# Editing a nanobody against a DUF3077 protein

The target is a DUF3077 domain-containing protein from Rhodanobacteraceae, possibly just one domain of it. Every structure and binding outcome here is computed, with no measured affinity behind it.

Target sequence: MSVSKEHQTEGTLCYHADPEATAHALLNEATEWLQFARGLTGLLADLIHEADSVDCRRMALGLEAIGALTNMGVQCAAQAHVRMCWEQASAGGALADGS

Starting nanobody: EVQLVESGGGVVQPGGSLRLSCVASRITISSNVMAWYRQTPGNQRDWLATILPQGFEFYADSVKGRFTVSRDNAKNTVYLQMNSLRPEDTALYYCRDFNHNYWGQGTLVTVSS

Residues are numbered sequentially along each chain, without an antibody numbering scheme.

The nanobody sits against a helical surface. In its CDR2 loop, Phe56 nestles among target Leu40, Leu43, Leu44, Arg58, Leu61 and Gly62, while Leu52 meets target Leu69 and Gln54 meets target Ala65. Binder Val33, Trp47, Thr50, Phe58 and Phe98 surround target Phe36, and Val33, Phe98 and Asn99 touch target Trp33. Target Glu32 forms a hydrogen bond with binder Tyr37 and a salt bridge with binder Arg96.

Each mutant edits the reference, the best nanobody so far, which is initially this starting design.

## 1. Positions 56 and 100

With leucine in place of Phe56 and tyrosine in place of His100, predicted binding strength shrinks sharply. The mutant has no reliable placement on the target. His100, in CDR3, makes no lasting contact in the reference, so suspicion falls on losing the ring that fills the target's leucine-rich patch, though the edits cannot be separated.

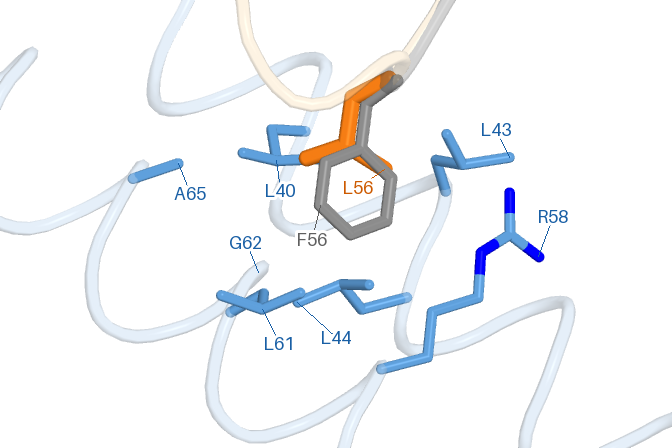
Leucine in place of Phe56, overlaid on the reference pose near target Leu40, Leu43 and Leu61, with the old side chain gray, the new one orange and target residues blue. Dashes in these pictures mark polar contacts in a single prediction; the text follows the consensus of the predictions, so the two can differ.

## 2. Positions 54 and 56

In simulations, the mutant with isoleucine in place of Gln54 and leucine in place of Phe56 is predicted to bind far less favorably than the reference. No convincing complex forms. Both new side chains are hydrophobic, so greasiness alone seems insufficient near target Ala65 and the leucines, though either edit could be responsible.

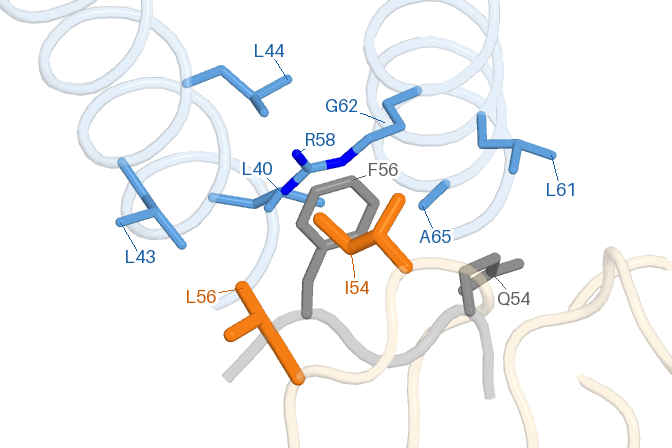
Isoleucine in place of Gln54 and leucine in place of Phe56, with target Leu40, Leu61 and Ala65.

## 3. Positions 33 and 56

Next to the reference, the mutant with glycine in place of Val33 and alanine in place of Phe56 is predicted to bind much worse. Its position is uncertain. The edits strip nonpolar surface from two sites at once, plausibly leaving gaps between CDR1 and target Trp33 and Phe36, and among the target leucines.

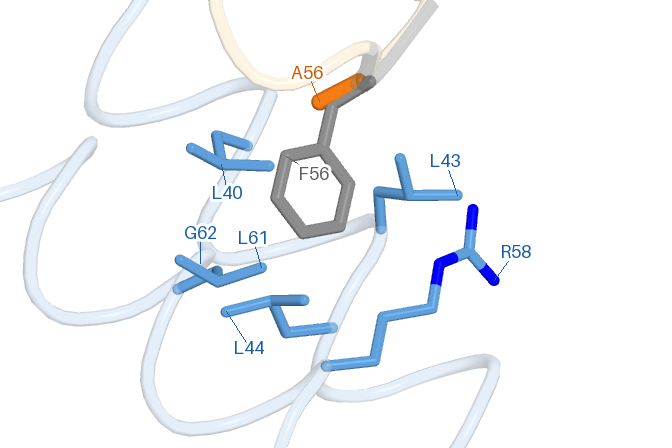
Alanine in place of Phe56, overlaid on the reference pose near target Leu40, Leu43 and Leu44.

## 4. Positions 50 and 99

For serine in place of Thr50 with alanine in place of Asn99, computed binding strength falls steeply. No dependable pose emerges. Serine lacks a methyl group that may help Thr50 cover target Phe36, and alanine lacks the amide of Asn99, which lies against target Trp33. Either loss could matter.

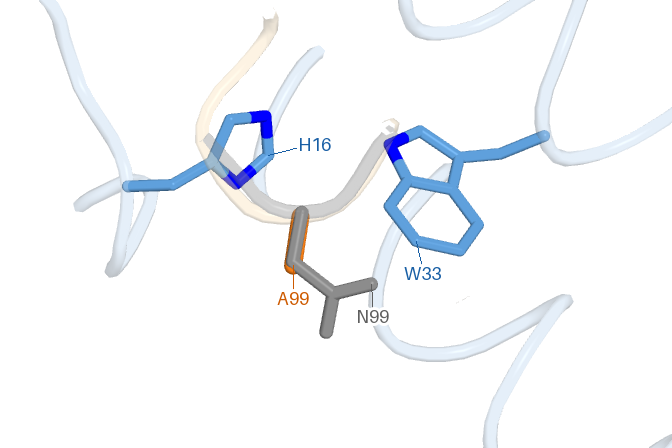
Alanine in place of Asn99, overlaid on the reference pose with target His16 and Trp33.

## 5. Position 101

In the modelled complex, the mutant with tyrosine in place of Asn101 is expected to bind more favorably than the reference. The asparagine only grazes target Glu29, whereas the larger ring rests against Asp18 in a target loop. Binder Arg96 also gains a salt bridge to target Glu29, and both changes may help anchor CDR3. This mutant becomes the reference.

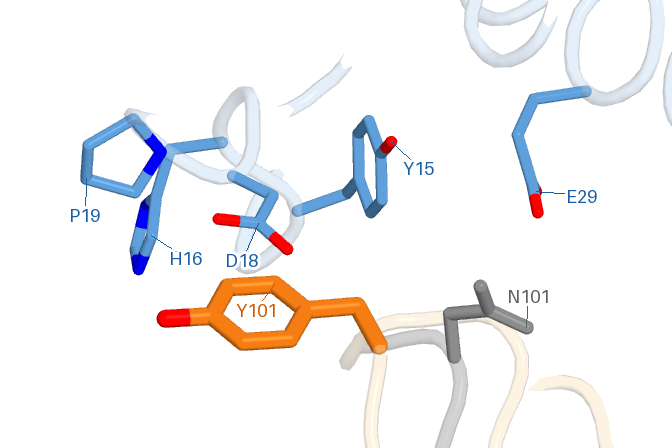
Tyrosine in place of Asn101, with target His16, Asp18, Pro19 and Glu29.

## 6. Position 33

With leucine in place of Val33, the nanobody is expected to bind much worse than the reference. It finds no settled position. Valine fits against target Trp33 and Phe36, and a longer side chain may crowd those rings.

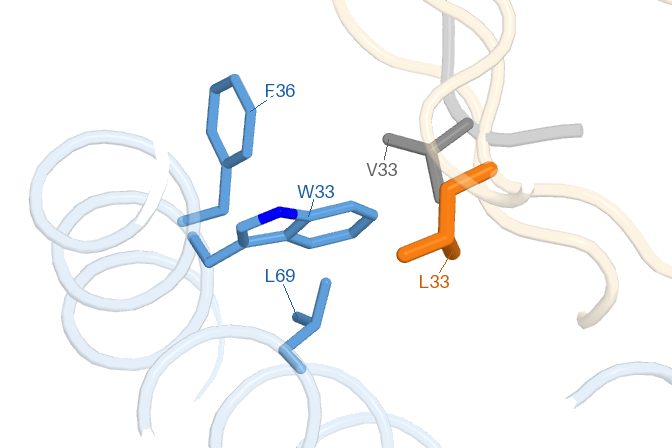
Leucine in place of Val33, with target Trp33, Phe36 and Leu69.

## 7. Positions 29 and 33

For leucine in place of Ile29 with isoleucine in place of Val33, predicted binding weakens greatly. The pose is unresolved. Ile29 has no stable target contact, so extra bulk beside target Trp33 and Phe36 is the likelier cause, although an effect on CDR1's shape remains possible.

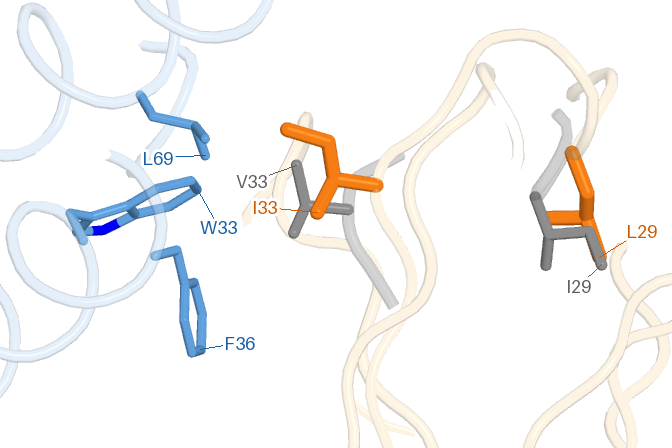
Leucine in place of Ile29 and isoleucine in place of Val33, with target Trp33 and Phe36.

## 8. Positions 56 and 98

Simulated with the target, the mutant with histidine in place of Phe56 and tyrosine in place of Phe98 is predicted to bind far less favorably than the reference. No trustworthy pose results. Histidine brings a smaller, polar ring to the target leucines, while tyrosine adds a hydroxyl near target Glu32, Trp33 and Phe36. Their effects are entangled here.

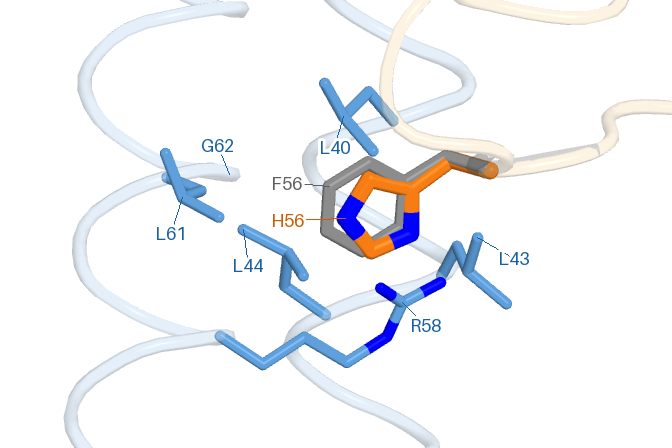
Histidine in place of Phe56, overlaid on the reference pose near target Leu40, Leu43 and Leu61.

## 9. Positions 55 and 56

Compared with the reference, serine in place of Gly55 with tyrosine in place of Phe56 is predicted to bind much worse. The mutant cannot be placed reliably. Gly55 only brushes target Arg58. Tyrosine's hydroxyl may be costly to bury among leucines, but serine's share is unknown.

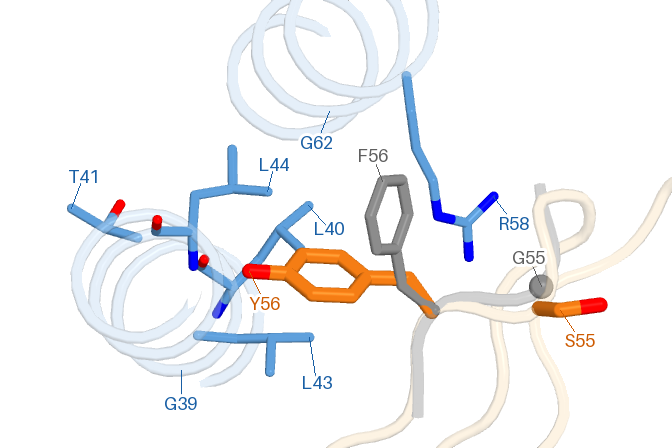
Serine in place of Gly55 and tyrosine in place of Phe56, overlaid on the reference pose near target Leu40, Leu43 and Arg58.

## 10. Position 99

With histidine in place of Asn99, computed binding strength drops sharply. No clear arrangement emerges. In the current reference, Asn99 just skims target Cys14, which hardly explains so large a loss. Perhaps its compact amide helps shape CDR3.

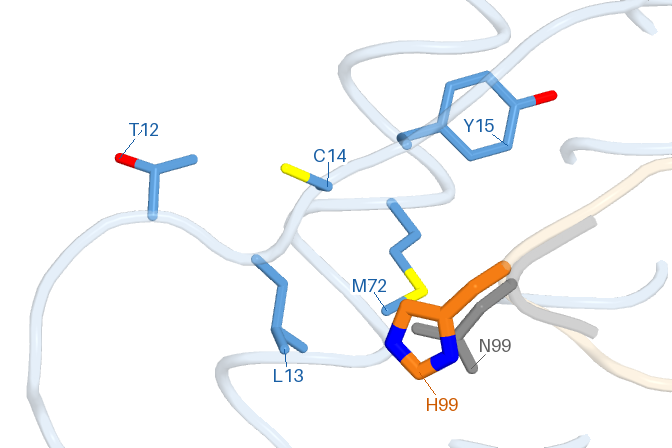
Histidine in place of Asn99, with target Leu13, Cys14 and Tyr15.

## 11. Position 98

In simulations, the mutant with tyrosine in place of Phe98 is predicted to bind less favorably than the reference. The ring still lies against target Glu32, Trp33 and Phe36, and adds a hydrogen bond to Glu32. Binder Gln54 moves against target Leu61 and Ala65, but binder Phe58 loses target Phe36. The new bond apparently does not repay that rearrangement.

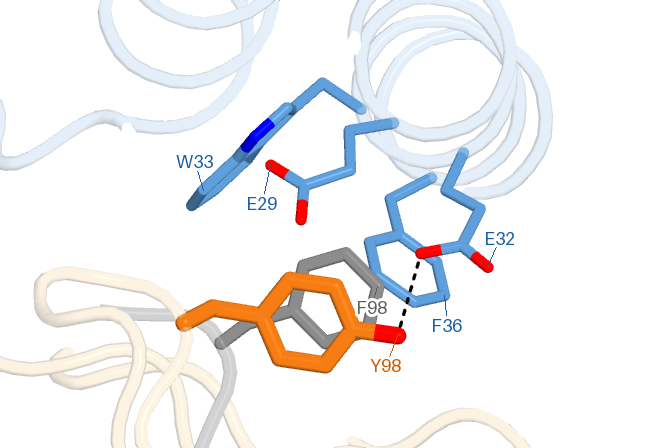
Tyrosine in place of Phe98, with target Glu29, Glu32, Trp33 and Phe36.

## 12. Position 96

Set against the reference, histidine in place of Arg96 is expected to bind far worse. The complex becomes poorly defined. Arginine forms a salt bridge with target Glu29, which the shorter, mostly neutral histidine probably cannot sustain.

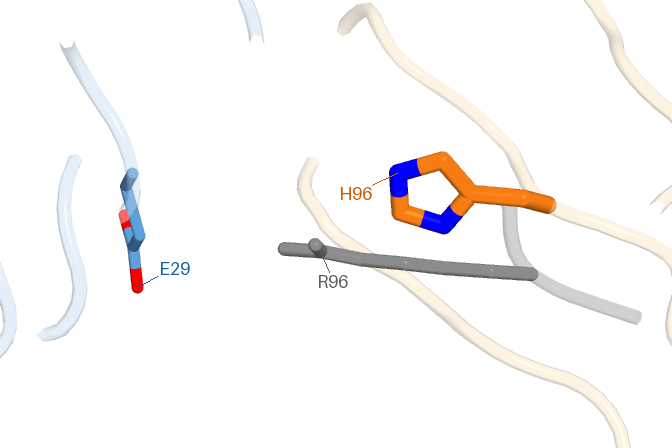
Histidine in place of Arg96, with target Glu29.

## 13. Position 54

For arginine in place of Gln54, predicted binding strength declines steeply. No credible pose remains. Glutamine makes only glancing contact with target Arg58 and Ala65, so lost packing explains little. A long, positive side chain may be crowded here or repelled by that target arginine.

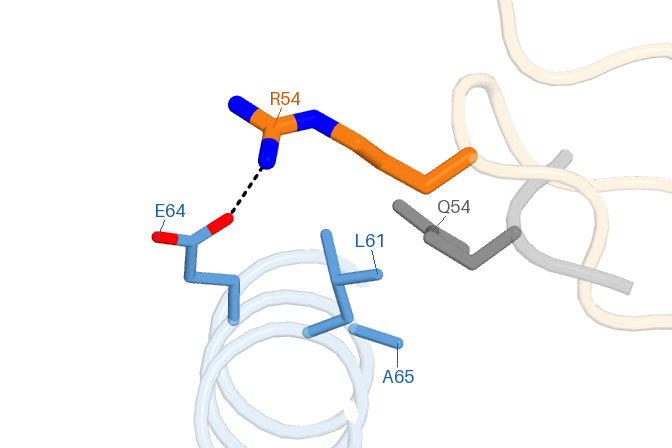
Arginine in place of Gln54, with target Leu61, Glu64 and Ala65.

## 14. Position 33

In the modelled complex, the mutant with isoleucine in place of Val33, now the only edit, is expected to bind far less favorably than the reference. The nanobody shifts. Isoleucine keeps target Trp33 and reaches target Leu13 but loses Phe36, while binder Phe98 stops resting on target Glu32. One extra carbon seems enough to disturb the fit.

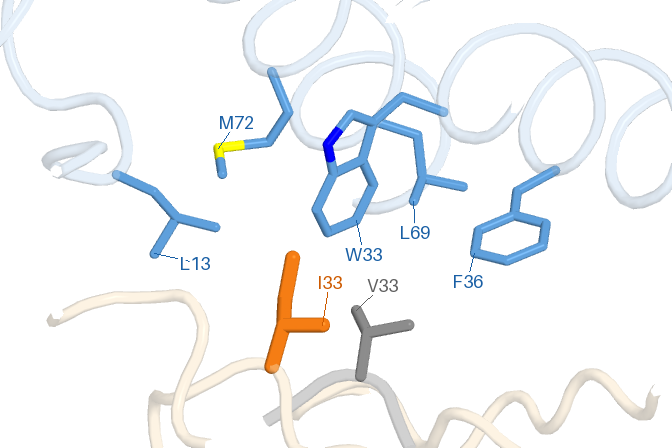
Isoleucine in place of Val33, with target Leu13, Trp33 and Phe36.

## 15. Positions 55 and 98

Next to the reference, lysine in place of Gly55 with lysine in place of Phe98 is predicted to bind better. Lys98 preserves the contacts with target Glu32, Trp33 and Phe36, presumably through its hydrocarbon stem, and adds salt bridges to target Glu29 and Glu32. Lys55, like glycine, scarcely meets target Arg58. Charge pairing is the likelier explanation, but neither edit is tested alone. Both carry into the new reference.

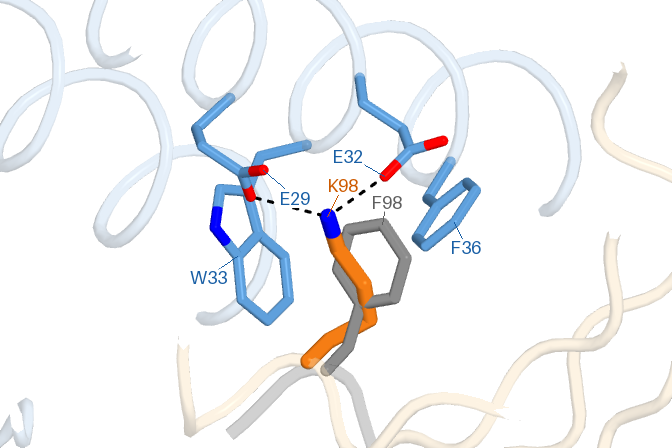
Lysine in place of Phe98, with target Glu29, Glu32, Trp33 and Phe36.

## 16. Position 56

With valine in place of Phe56, computed binding strength shrinks greatly. Of the patch that phenylalanine fills, valine reaches only target Leu40. The nanobody moves, and binder Val33 loses target Phe36, though binder Tyr101 gains target Pro19. This lone edit suggests that the large ring helps seat the whole interface.

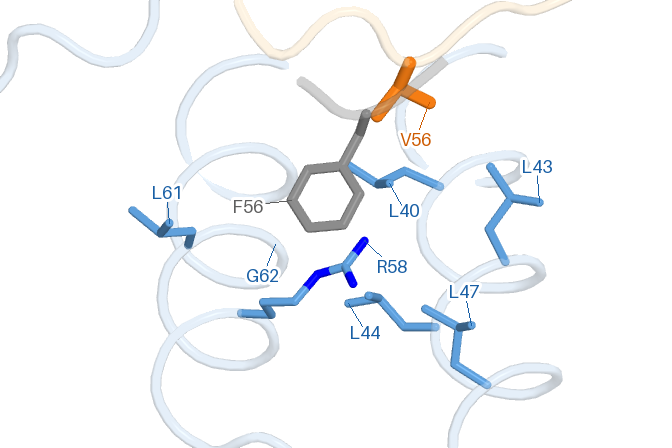
Valine in place of Phe56, with target Leu40, Leu43, Leu44 and Leu61.

## 17. Positions 28 and 54

In simulations, the mutant with aspartate in place of Thr28 and serine in place of Gln54 is predicted to bind more favorably than the reference. Position 28, in CDR1, has no persistent target contact before or after. Serine trades glutamine's faint contacts for hydrogen bonds to target Glu10, including one through the backbone. Binder Asn99 gains a backbone-to-backbone hydrogen bond with target His16, and binder Tyr101 reaches target Pro19. A firmer hold on this loop may explain the gain, though neither edit is isolated. Both are kept.

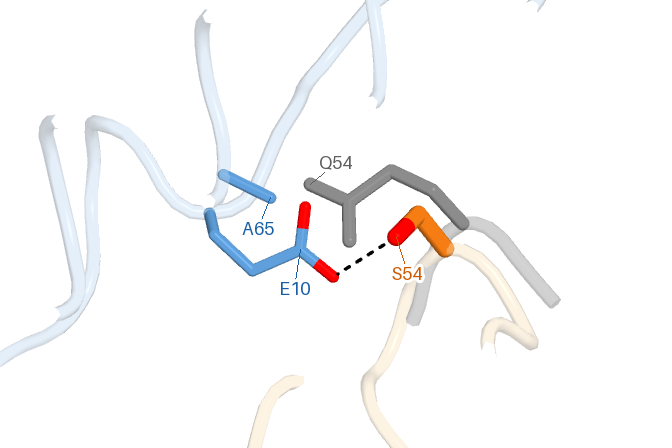
Serine in place of Gln54, with target Glu10 and Ala65.

## What this target wants

The best design carries Asp28, Ser54, Lys55, Lys98 and Tyr101. It is predicted to bind far better than the starting nanobody, with moderate confidence in its interface.

Final nanobody: EVQLVESGGGVVQPGGSLRLSCVASRIDISSNVMAWYRQTPGNQRDWLATILPSKFEFYADSVKGRFTVSRDNAKNTVYLQMNSLRPEDTALYYCRDKNHYYWGQGTLVTVSS

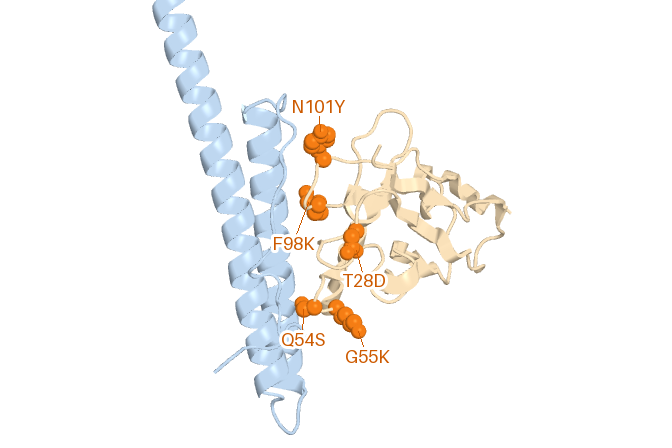
The final complex, with the target pale blue, the binder pale orange and side chains that differ from the start as orange spheres.

The predictions favor a closely fitted hydrophobic center. Binder Phe56 fills the target's leucine-rich patch, and compact Val33 meets target Trp33 and Phe36, with binder Trp47, Thr50 and Phe58 also covering Phe36. Every mutant altering position 33 or 56 is predicted to fare much worse, although many carry a second edit.

Beside that center, the predictions favor long, positive side chains at binder positions 96 and 98, facing target Glu29 and Glu32. Along the target loop from Glu10 to Pro19, they favor tyrosine at binder position 101, asparagine at 99 and probably a small hydrogen-bonding residue at 54. Binder Asp28 and Lys55 may simply be passengers.

They argue against extra bulk at position 33, smaller or more polar side chains at 56, arginine at 54, histidine at 96 or 99, and tyrosine at 98.